The target is a corrinoid adenosyltransferase from Alteromonadaceae.

Target sequence: MKIYTKTGDQGETQLYVNQPLKVRKDDAHIECYGSLDELNAQIGLLIARLQEDNLATNDDISTLTGIQNALFSVGFAVSASSSLSAHAVIGLESHIDVMQADLPPQTSFILPGGCVAAAQAHVCRTVCRRAERRMITLAKFTEVSEHAQQYVNRLSDWLYVFARYLNARASTPDVPVTR

Starting minibinder: SVDATKRGVNEFLDRLLDTLKKEYGAEEDFLASFQADVDRAVNELDDPKKLIKVFMRIVERYLELFFNQ

Computed backbone of the complex, before any changes:
């Protein structure tokens, strides 16, 4: 859209508000879907690393594959079509509680790392946090499902706890941050 | 004992799920998810106090979702 300004003669200034706004909305969609796709691929790599290290349980593979499918549902929910079940967030929260019950209380920040699979889970966590930021940006332009946002937010917590859980399973202690 | 606690948790859940299904019309996928989350806790936790704490949080979340939709 052009905004015409009258000056002593012919200075025309056009404000391309609608065109730049549409481009930013399209960019936000692309960044959000791209981040979700990248996260999904990183979870696939996490599955592969778990299997290579013989750390994978059938429950781990089923859970991670379920998360991969849920990320497609999040993608649909971003386009205002939601198929994410109302209890998907509860599943993550309940699993976090189960894993945390067997982990020592955390008294300091930890360095992301440990065994290969735990390090990969921490990579997934940071990619998940980037996907969340892209969803928040997109939400400024269009409606984004609250359940999808909650799911991605909780998934980063789940990945953090899962990384600690994998290190415990591998007898590789978490390394605290030192000052 | 932890075995007695696991039996009590399973018995309580069976009654709760039956009530949600028959009296409140809860859908099968909701009930299945609720059961699965409790099963994970029962299978992985061997401390009665930890199991009860996690179980009650699972119950609270599912009831909040169901009745506060």
């Amino acid at each position: 859209m052009k905004i015409y300004t009258k000056t002593g003669d012919q200075g025309e200034t056009q404000l391309y508000v609608n065109q730049p706004l549409k481009v930013r909305k399209d960019d936000a969609h692309i960044e959000c879907y791209g981040s979700l796709d990248e996260l999904n691929a990183q979870i696939g790599l996490l599955i592969a690393r778990l299997q290579e290290d013989n750390l994978a349980t059938n429950d781990d593979i089923s859970t991670l594959t379920g998360i991969q499918n849920a990320l497609f549902s999040v993608g649909f929910a971003v386009s205002a079509s939601s198929s994410l079940s109302a209890h998907a967030v509860i599943g993550l929260e309940s699993h976090i509680d189960v894993m945390q019950a067997d982990l020592p209380p955390q008294t300091s920040f930890i360095l992301p790392g440990g065994c290969v699979a735990a390090a990969q889970a921490h990579v997934c966590r940071t990619v998940c946090r980037r996907a969340e930021r892209r969803m928040i940006t997109l939400a400024k332009f269009t409606e984004v499902s609250e359940h999808a946002q909650q799911y991605v937010n909780r998934l980063s917590d789940w990945l953090y706890v899962f990384a600690r859980y994998l290190n415990a399973r591998a007898s590789t202690p978490d390394v605290p941050v030192t000052r | 004992s932890v075995d007695a606690t696991k039996r009590g948790v399973n018995e309580f859940l069976d009654r709760l799920l039956d009530t949600l299904k028959k009296e409140y019309g809860a859908e099968e996928d909701f009930l299945a998810s609720f059961q699965a989350d409790v099963d994970r806790a029962v299978n992985e936790l061997d401390d009665p106090k930890k199991l009860i704490k996690v179980f009650m949080r699972i119950v609270e979340r599912y009831l909040e979702l169901f009745f506060n939709q």

Every structure and every effect on binding described here is a computational prediction, not a measurement.

The first step makes Glu44Gln, Val54Ile and Leu65Gln in the binder, and the variant scores below the starting design. Originally, Glu44 lies against the target's Val98 and hydrogen bonds to its Tyr165, though close to its like-charged Asp59. Val54 rests on target Asp97, and Leu65 covers target Ala86, His87 and Ile90. The variant cannot be placed reliably, so its contacts are unknown. A polar glutamine may suit the largely nonpolar patch under position 65 poorly, but any of the mutations could be responsible. The starting design remains the current lead.

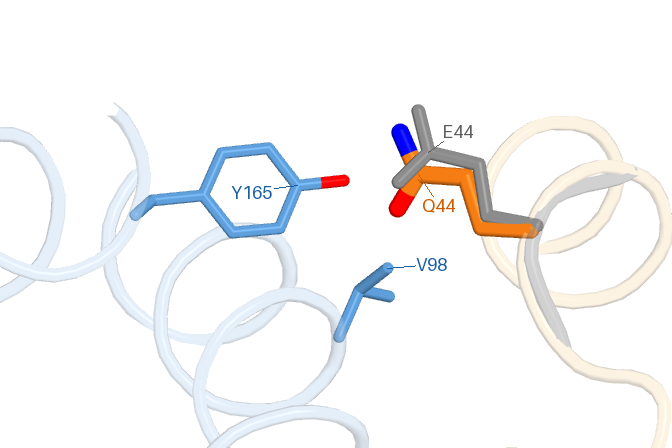
Glu44Gln, laid onto the starting pose near target Val98 and Tyr165, with the old side chain gray, the new one orange and target residues blue. Here and below, any dashes link polar atoms that lie close in one sampled model; only those that persist from model to model count as bonds in the text.

Next come Asp3Glu, Arg40Phe and Leu65Phe, which bring a large predicted gain. Position 3, in the binder's first helix, has no lasting contact with the target either way. In the second helix, Phe40 keeps arginine's contact with target His95 and adds Val98, while in the third, Phe65 covers the same patch as leucine did. Binder Leu45 also reaches target Val98 and binder Lys50 forms a salt bridge with target Asp102, although binder Ser33 slips off target His87. The aromatic rings plausibly bury more nonpolar surface, but their shares cannot be separated here. All three mutations are carried forward.

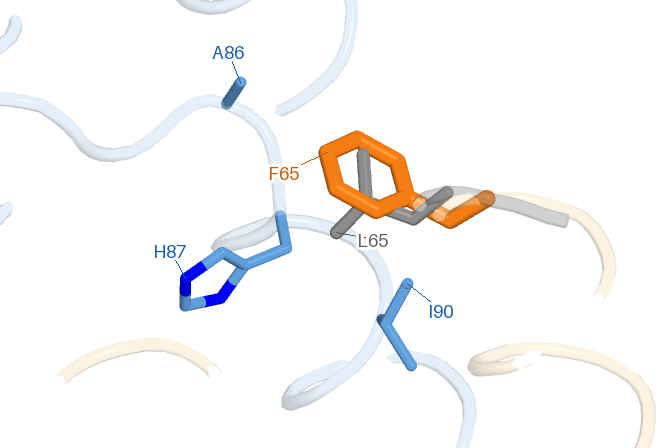
Leu65Phe beside target Ala86, His87 and Ile90.

With Gly8Arg, Ser33Asp and Glu44Asn, predicted affinity is far lower. In the current lead, Gly8 is off the interface, Ser33 only grazes target His87, and Glu44 retains its original contacts. The variant's placement is too uncertain to show what causes the loss, and it is dropped.

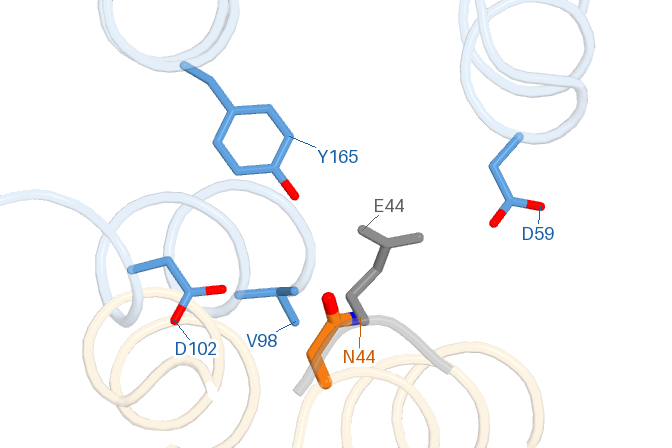
Glu44Asn, laid onto the lead's pose among target Asp59, Val98, Asp102 and Tyr165.

Glu44Arg, made alone, is predicted to strengthen binding. Arginine still lies against target Val98 and gives up the hydrogen bond to Tyr165, but the binder no longer holds a negative charge here beside target Asp59. A long, positive side chain probably suits this acidic neighborhood while preserving the packing. The neutral glutamine and asparagine also removed the negative charge, but accompanying mutations obscure their effects. Arg44 joins the current lead.

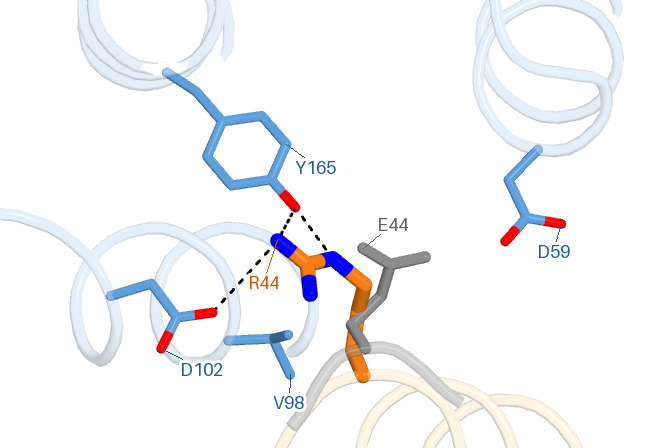
Glu44Arg with target Asp59, Val98, Asp102 and Tyr165.

Combining Phe40Leu, Arg44Asn and Arg57Asn gives a large predicted loss. Leu40 touches target Asp59 and His95, and Asn44 hydrogen bonds to Asp59, but both positions lose target Val98. In the binder's third helix, Arg57 had formed a salt bridge with target Asp97, which asparagine hardly reaches. The shorter side chains seem to sacrifice both packing and charge pairing, and none is kept.

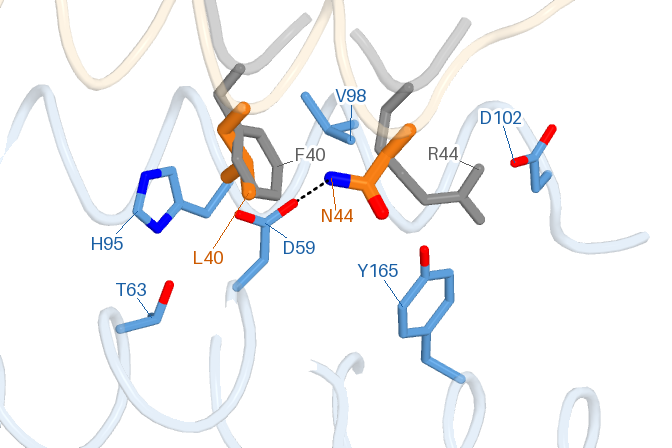
Arg44Asn and Phe40Leu near target Asp59, His95, Val98 and Tyr165.

The variant with Phe30Ile, Ile58Arg and Arg61Ala scores far below the current lead. Ile30 largely loses phenylalanine's contact with target His87. Arg58 stays on target Ser94 and gains a salt bridge to Asp97. Ala61, however, gives up arginine's salt bridges to target Glu93 and Asp97, its hydrogen bond to the Glu93 backbone and most of its contact with Ile90. The new charge pair apparently cannot make up for these losses, so the lead stands.

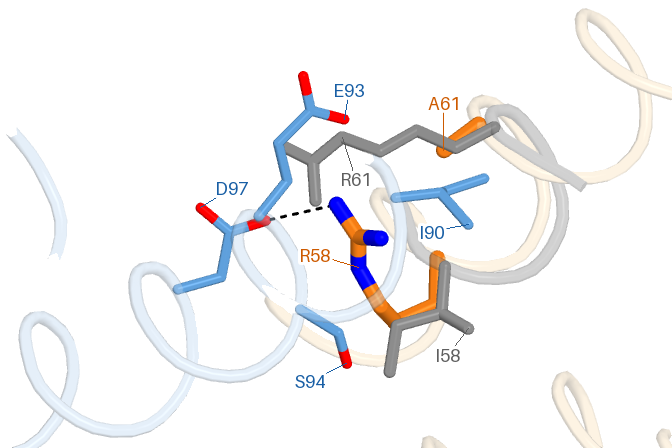
Arg61Ala and Ile58Arg facing target Ile90, Glu93, Ser94 and Asp97.

Asp37Trp, Leu45His and Phe65Thr together are predicted to weaken binding greatly. In the lead, Asp37 hydrogen bonds to target Ser94, the loop residue Leu45 rests on target Val98 and Ala101, and Phe65 covers the patch around target Ile90. No dependable structure of the new complex emerges. Crowding by tryptophan and poorer nonpolar packing by histidine and threonine are possible causes, and the set is discarded.

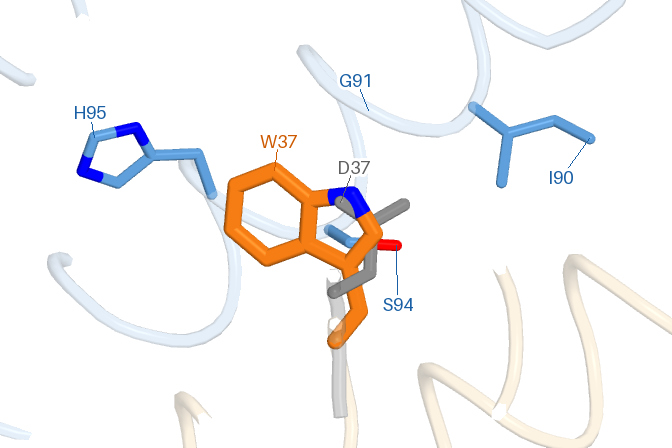
Asp37Trp near target Ile90, Gly91, Ser94 and His95.

The following step, Phe40Arg, restores the starting residue and lowers predicted affinity. Like phenylalanine, arginine touches target His95 and Val98, and it adds a salt bridge to Asp59 and a hydrogen bond to Thr63. Elsewhere, binder Asp37 loses its hydrogen bond to target Ser94, and binder Lys50 its salt bridge to target Asp102. This comparison isolates position 40 and suggests that a nonpolar ring is worth more here than new polar bonds, which come at the cost of shedding water. Phe40 stays.

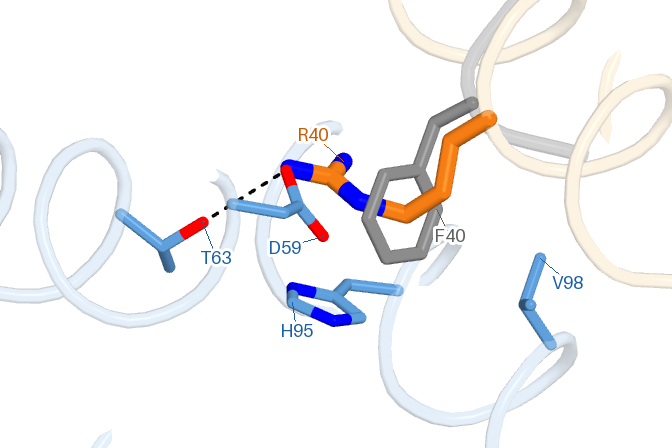
Phe40Arg among target Asp59, Thr63, His95 and Val98.

Gln35Arg leaves predicted affinity about the same. Although position 35 belongs to the binder's second helix, neither side chain engages the target steadily, which probably explains the indifference. The current lead keeps glutamine.

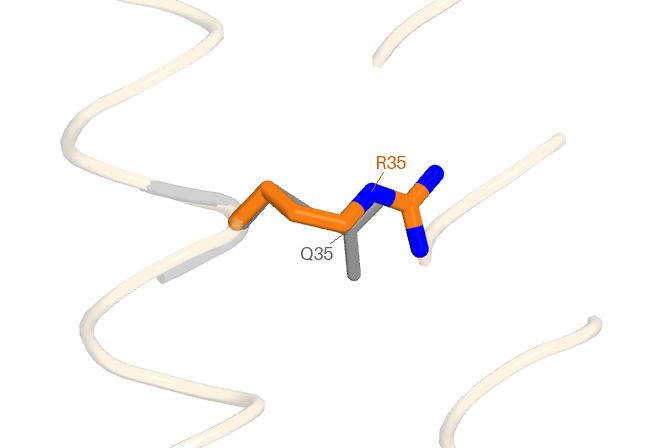
Gln35Arg, with no target residue near enough to draw.

A large predicted loss follows from Asp29Phe, Phe30Leu and Ala41Ser. Beforehand, binder Phe30 leans on target His87, while Asp29 and Ala41 only brush target His87 and Val98, respectively. Losing the Phe30 ring may matter, but without a trustworthy pose the contacts cannot settle the question. The lead is unchanged.

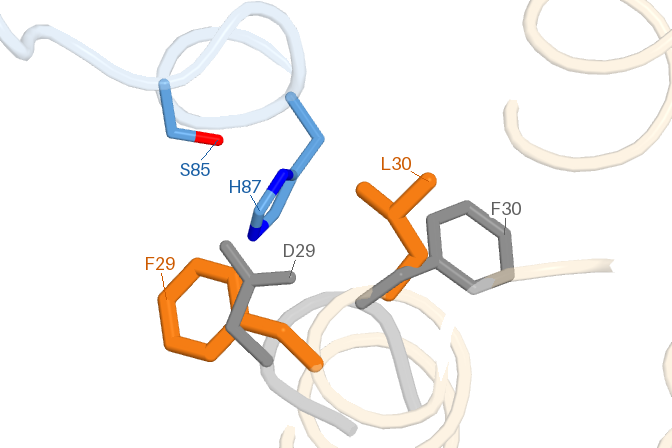
Asp29Phe and Phe30Leu beside target Ser85 and His87.

Lys49Glu scores about level with the current lead. Neither residue at this third-helix position holds a contact with the target. Binder Arg44 now sits near the target's like-charged Arg169, with no evident net cost. The mutation is not adopted.

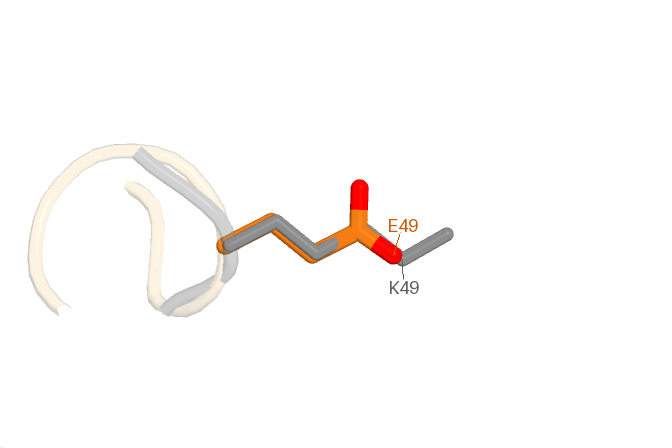
Lys49Glu, with no target residue within drawing range.

Introducing Ser33Asn, Arg44Glu and Leu45Met makes predicted affinity much lower. Asn33 gains packing and a hydrogen bond with target His87. Glu44 recovers its hydrogen bond to target Tyr165 but again puts a negative charge by Asp59, and Met45 holds target Val98 while losing Ala101. The hydrogen bond from binder Asp37 and the salt bridge from binder Lys50 also disappear. The result agrees with the earlier preference for Arg44, though the other mutations may contribute. None is carried forward.

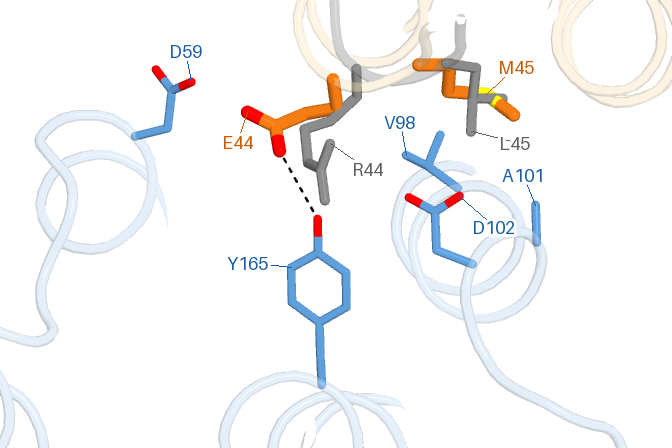
Arg44Glu and Leu45Met near target Asp59, Val98, Ala101 and Tyr165.

On its own, Tyr62Lys is predicted to weaken binding sharply. Both side chains touch target Ile90 from the binder's third helix, and the variant even adds contacts, from binder Ser33 to target His87 and from binder Arg61 to target Ser94. The contacts therefore do not explain the loss. One inference is that a charged, flexible lysine is a poor substitute for a broad ring beside nonpolar Ile90. Tyr62 is retained.

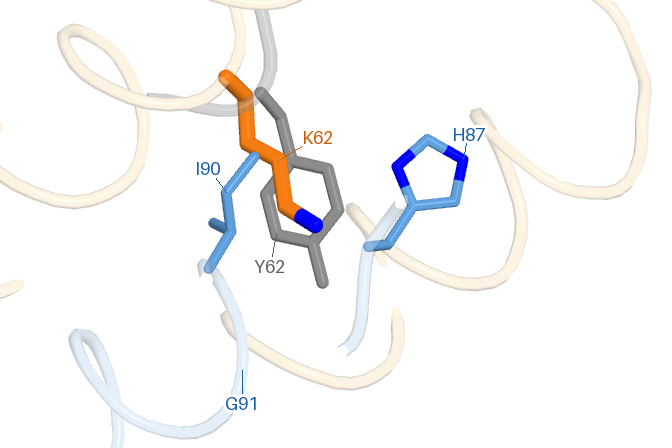
Tyr62Lys next to target His87, Ile90 and Gly91.

Ser1Gly, Asp37Ser and Glu60Lys yield a design that scores far above the current lead. Binder positions 1 and 60 have no persistent target contact before or after. Ser37 gives up aspartate's hydrogen bond to target Ser94 and only skims Gly91 and Ser94. The new contacts appear elsewhere: binder Phe40 extends to target Thr63 and Met99, and binder Arg44 forms a salt bridge with target Asp60. A smaller residue at 37 may let the helix settle closer, and a less negative binder may suit this acidic surface, but no mutation can be credited individually. All three enter the lead.

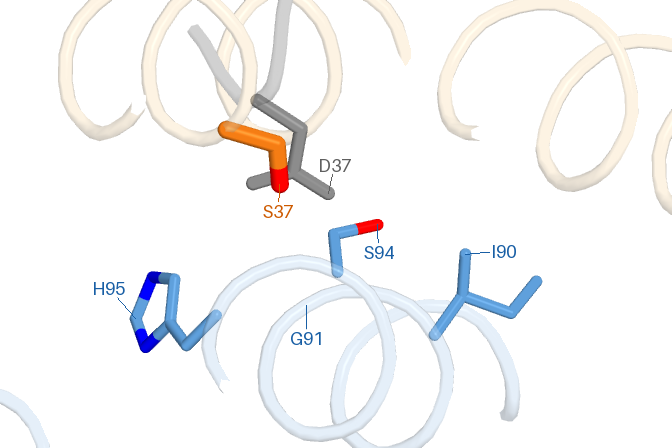
Asp37Ser near target Ile90, Gly91, Ser94 and His95.

Adding Phe40Tyr, Asn43Glu and Tyr62Phe produces a large predicted loss. Tyr40 keeps target His95 and Val98 but loses Thr63 and Met99, perhaps because its hydroxyl fits poorly there. Glu43 brings a negative charge close to target Asp59, which asparagine had scarcely touched. Phe62 still rests on target Ile90, while binder Arg44 loses contact with target Tyr165. Poorer packing and charge repulsion are both plausible causes, and the variant is set aside.

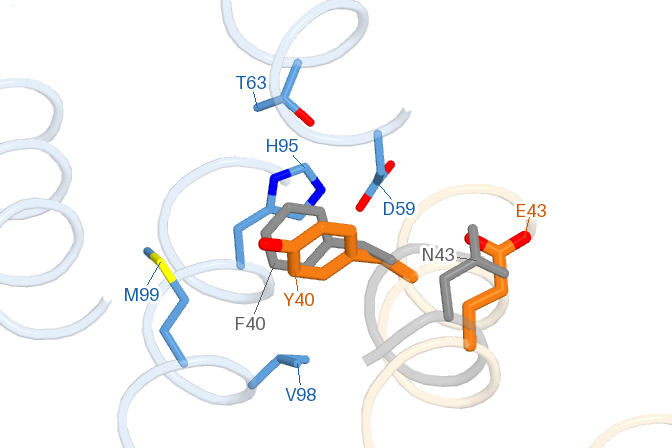
Phe40Tyr and Asn43Glu among target Asp59, Thr63, His95, Val98 and Met99.

The best design overall carries Ser1Gly, Asp3Glu, Asp37Ser, Arg40Phe, Glu44Arg, Glu60Lys and Leu65Phe. It scores far above the start, and its interface is modelled with confidence.

Final sequence: GVEATKRGVNEFLDRLLDTLKKEYGAEEDFLASFQASVDFAVNRLDDPKKLIKVFMRIVKRYLEFFFNQ

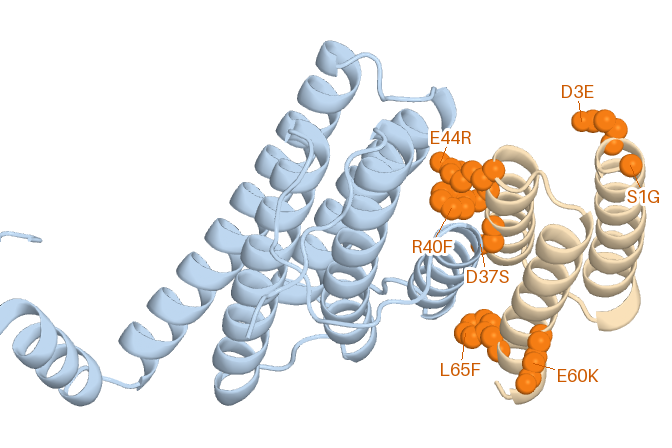
The whole final complex, with the target pale blue, the binder pale orange and side chains that differ from the start as orange spheres.

Against this target, the predictions favor a binder whose second and third helices combine aromatic packing with positive charge. The clearest evidence comes from single mutations: phenylalanine is preferred to arginine at binder position 40, by target His95 and Val98; arginine to glutamate at 44, by target Asp59 and Asp60; and tyrosine to lysine at 62, on target Ile90.

With less certainty, because they were changed in groups, the predictions also favor binder Phe65 and Phe30 around target His87, Leu45 on target Val98, and a small, neutral residue at 37. The same applies to binder Arg57 and Arg61, whose long, positive side chains serve the acidic patch of target Glu93 and Asp97. Binder Lys50 pairs with target Asp102 but is never varied.

The predictions disfavor designs that put acidic side chains near target Asp59, shorten the interface arginines, or replace the contacting rings with smaller or more polar groups. An extra hydrogen bond or salt bridge is no assurance of a predicted gain, since several variants acquire one and still score below the lead.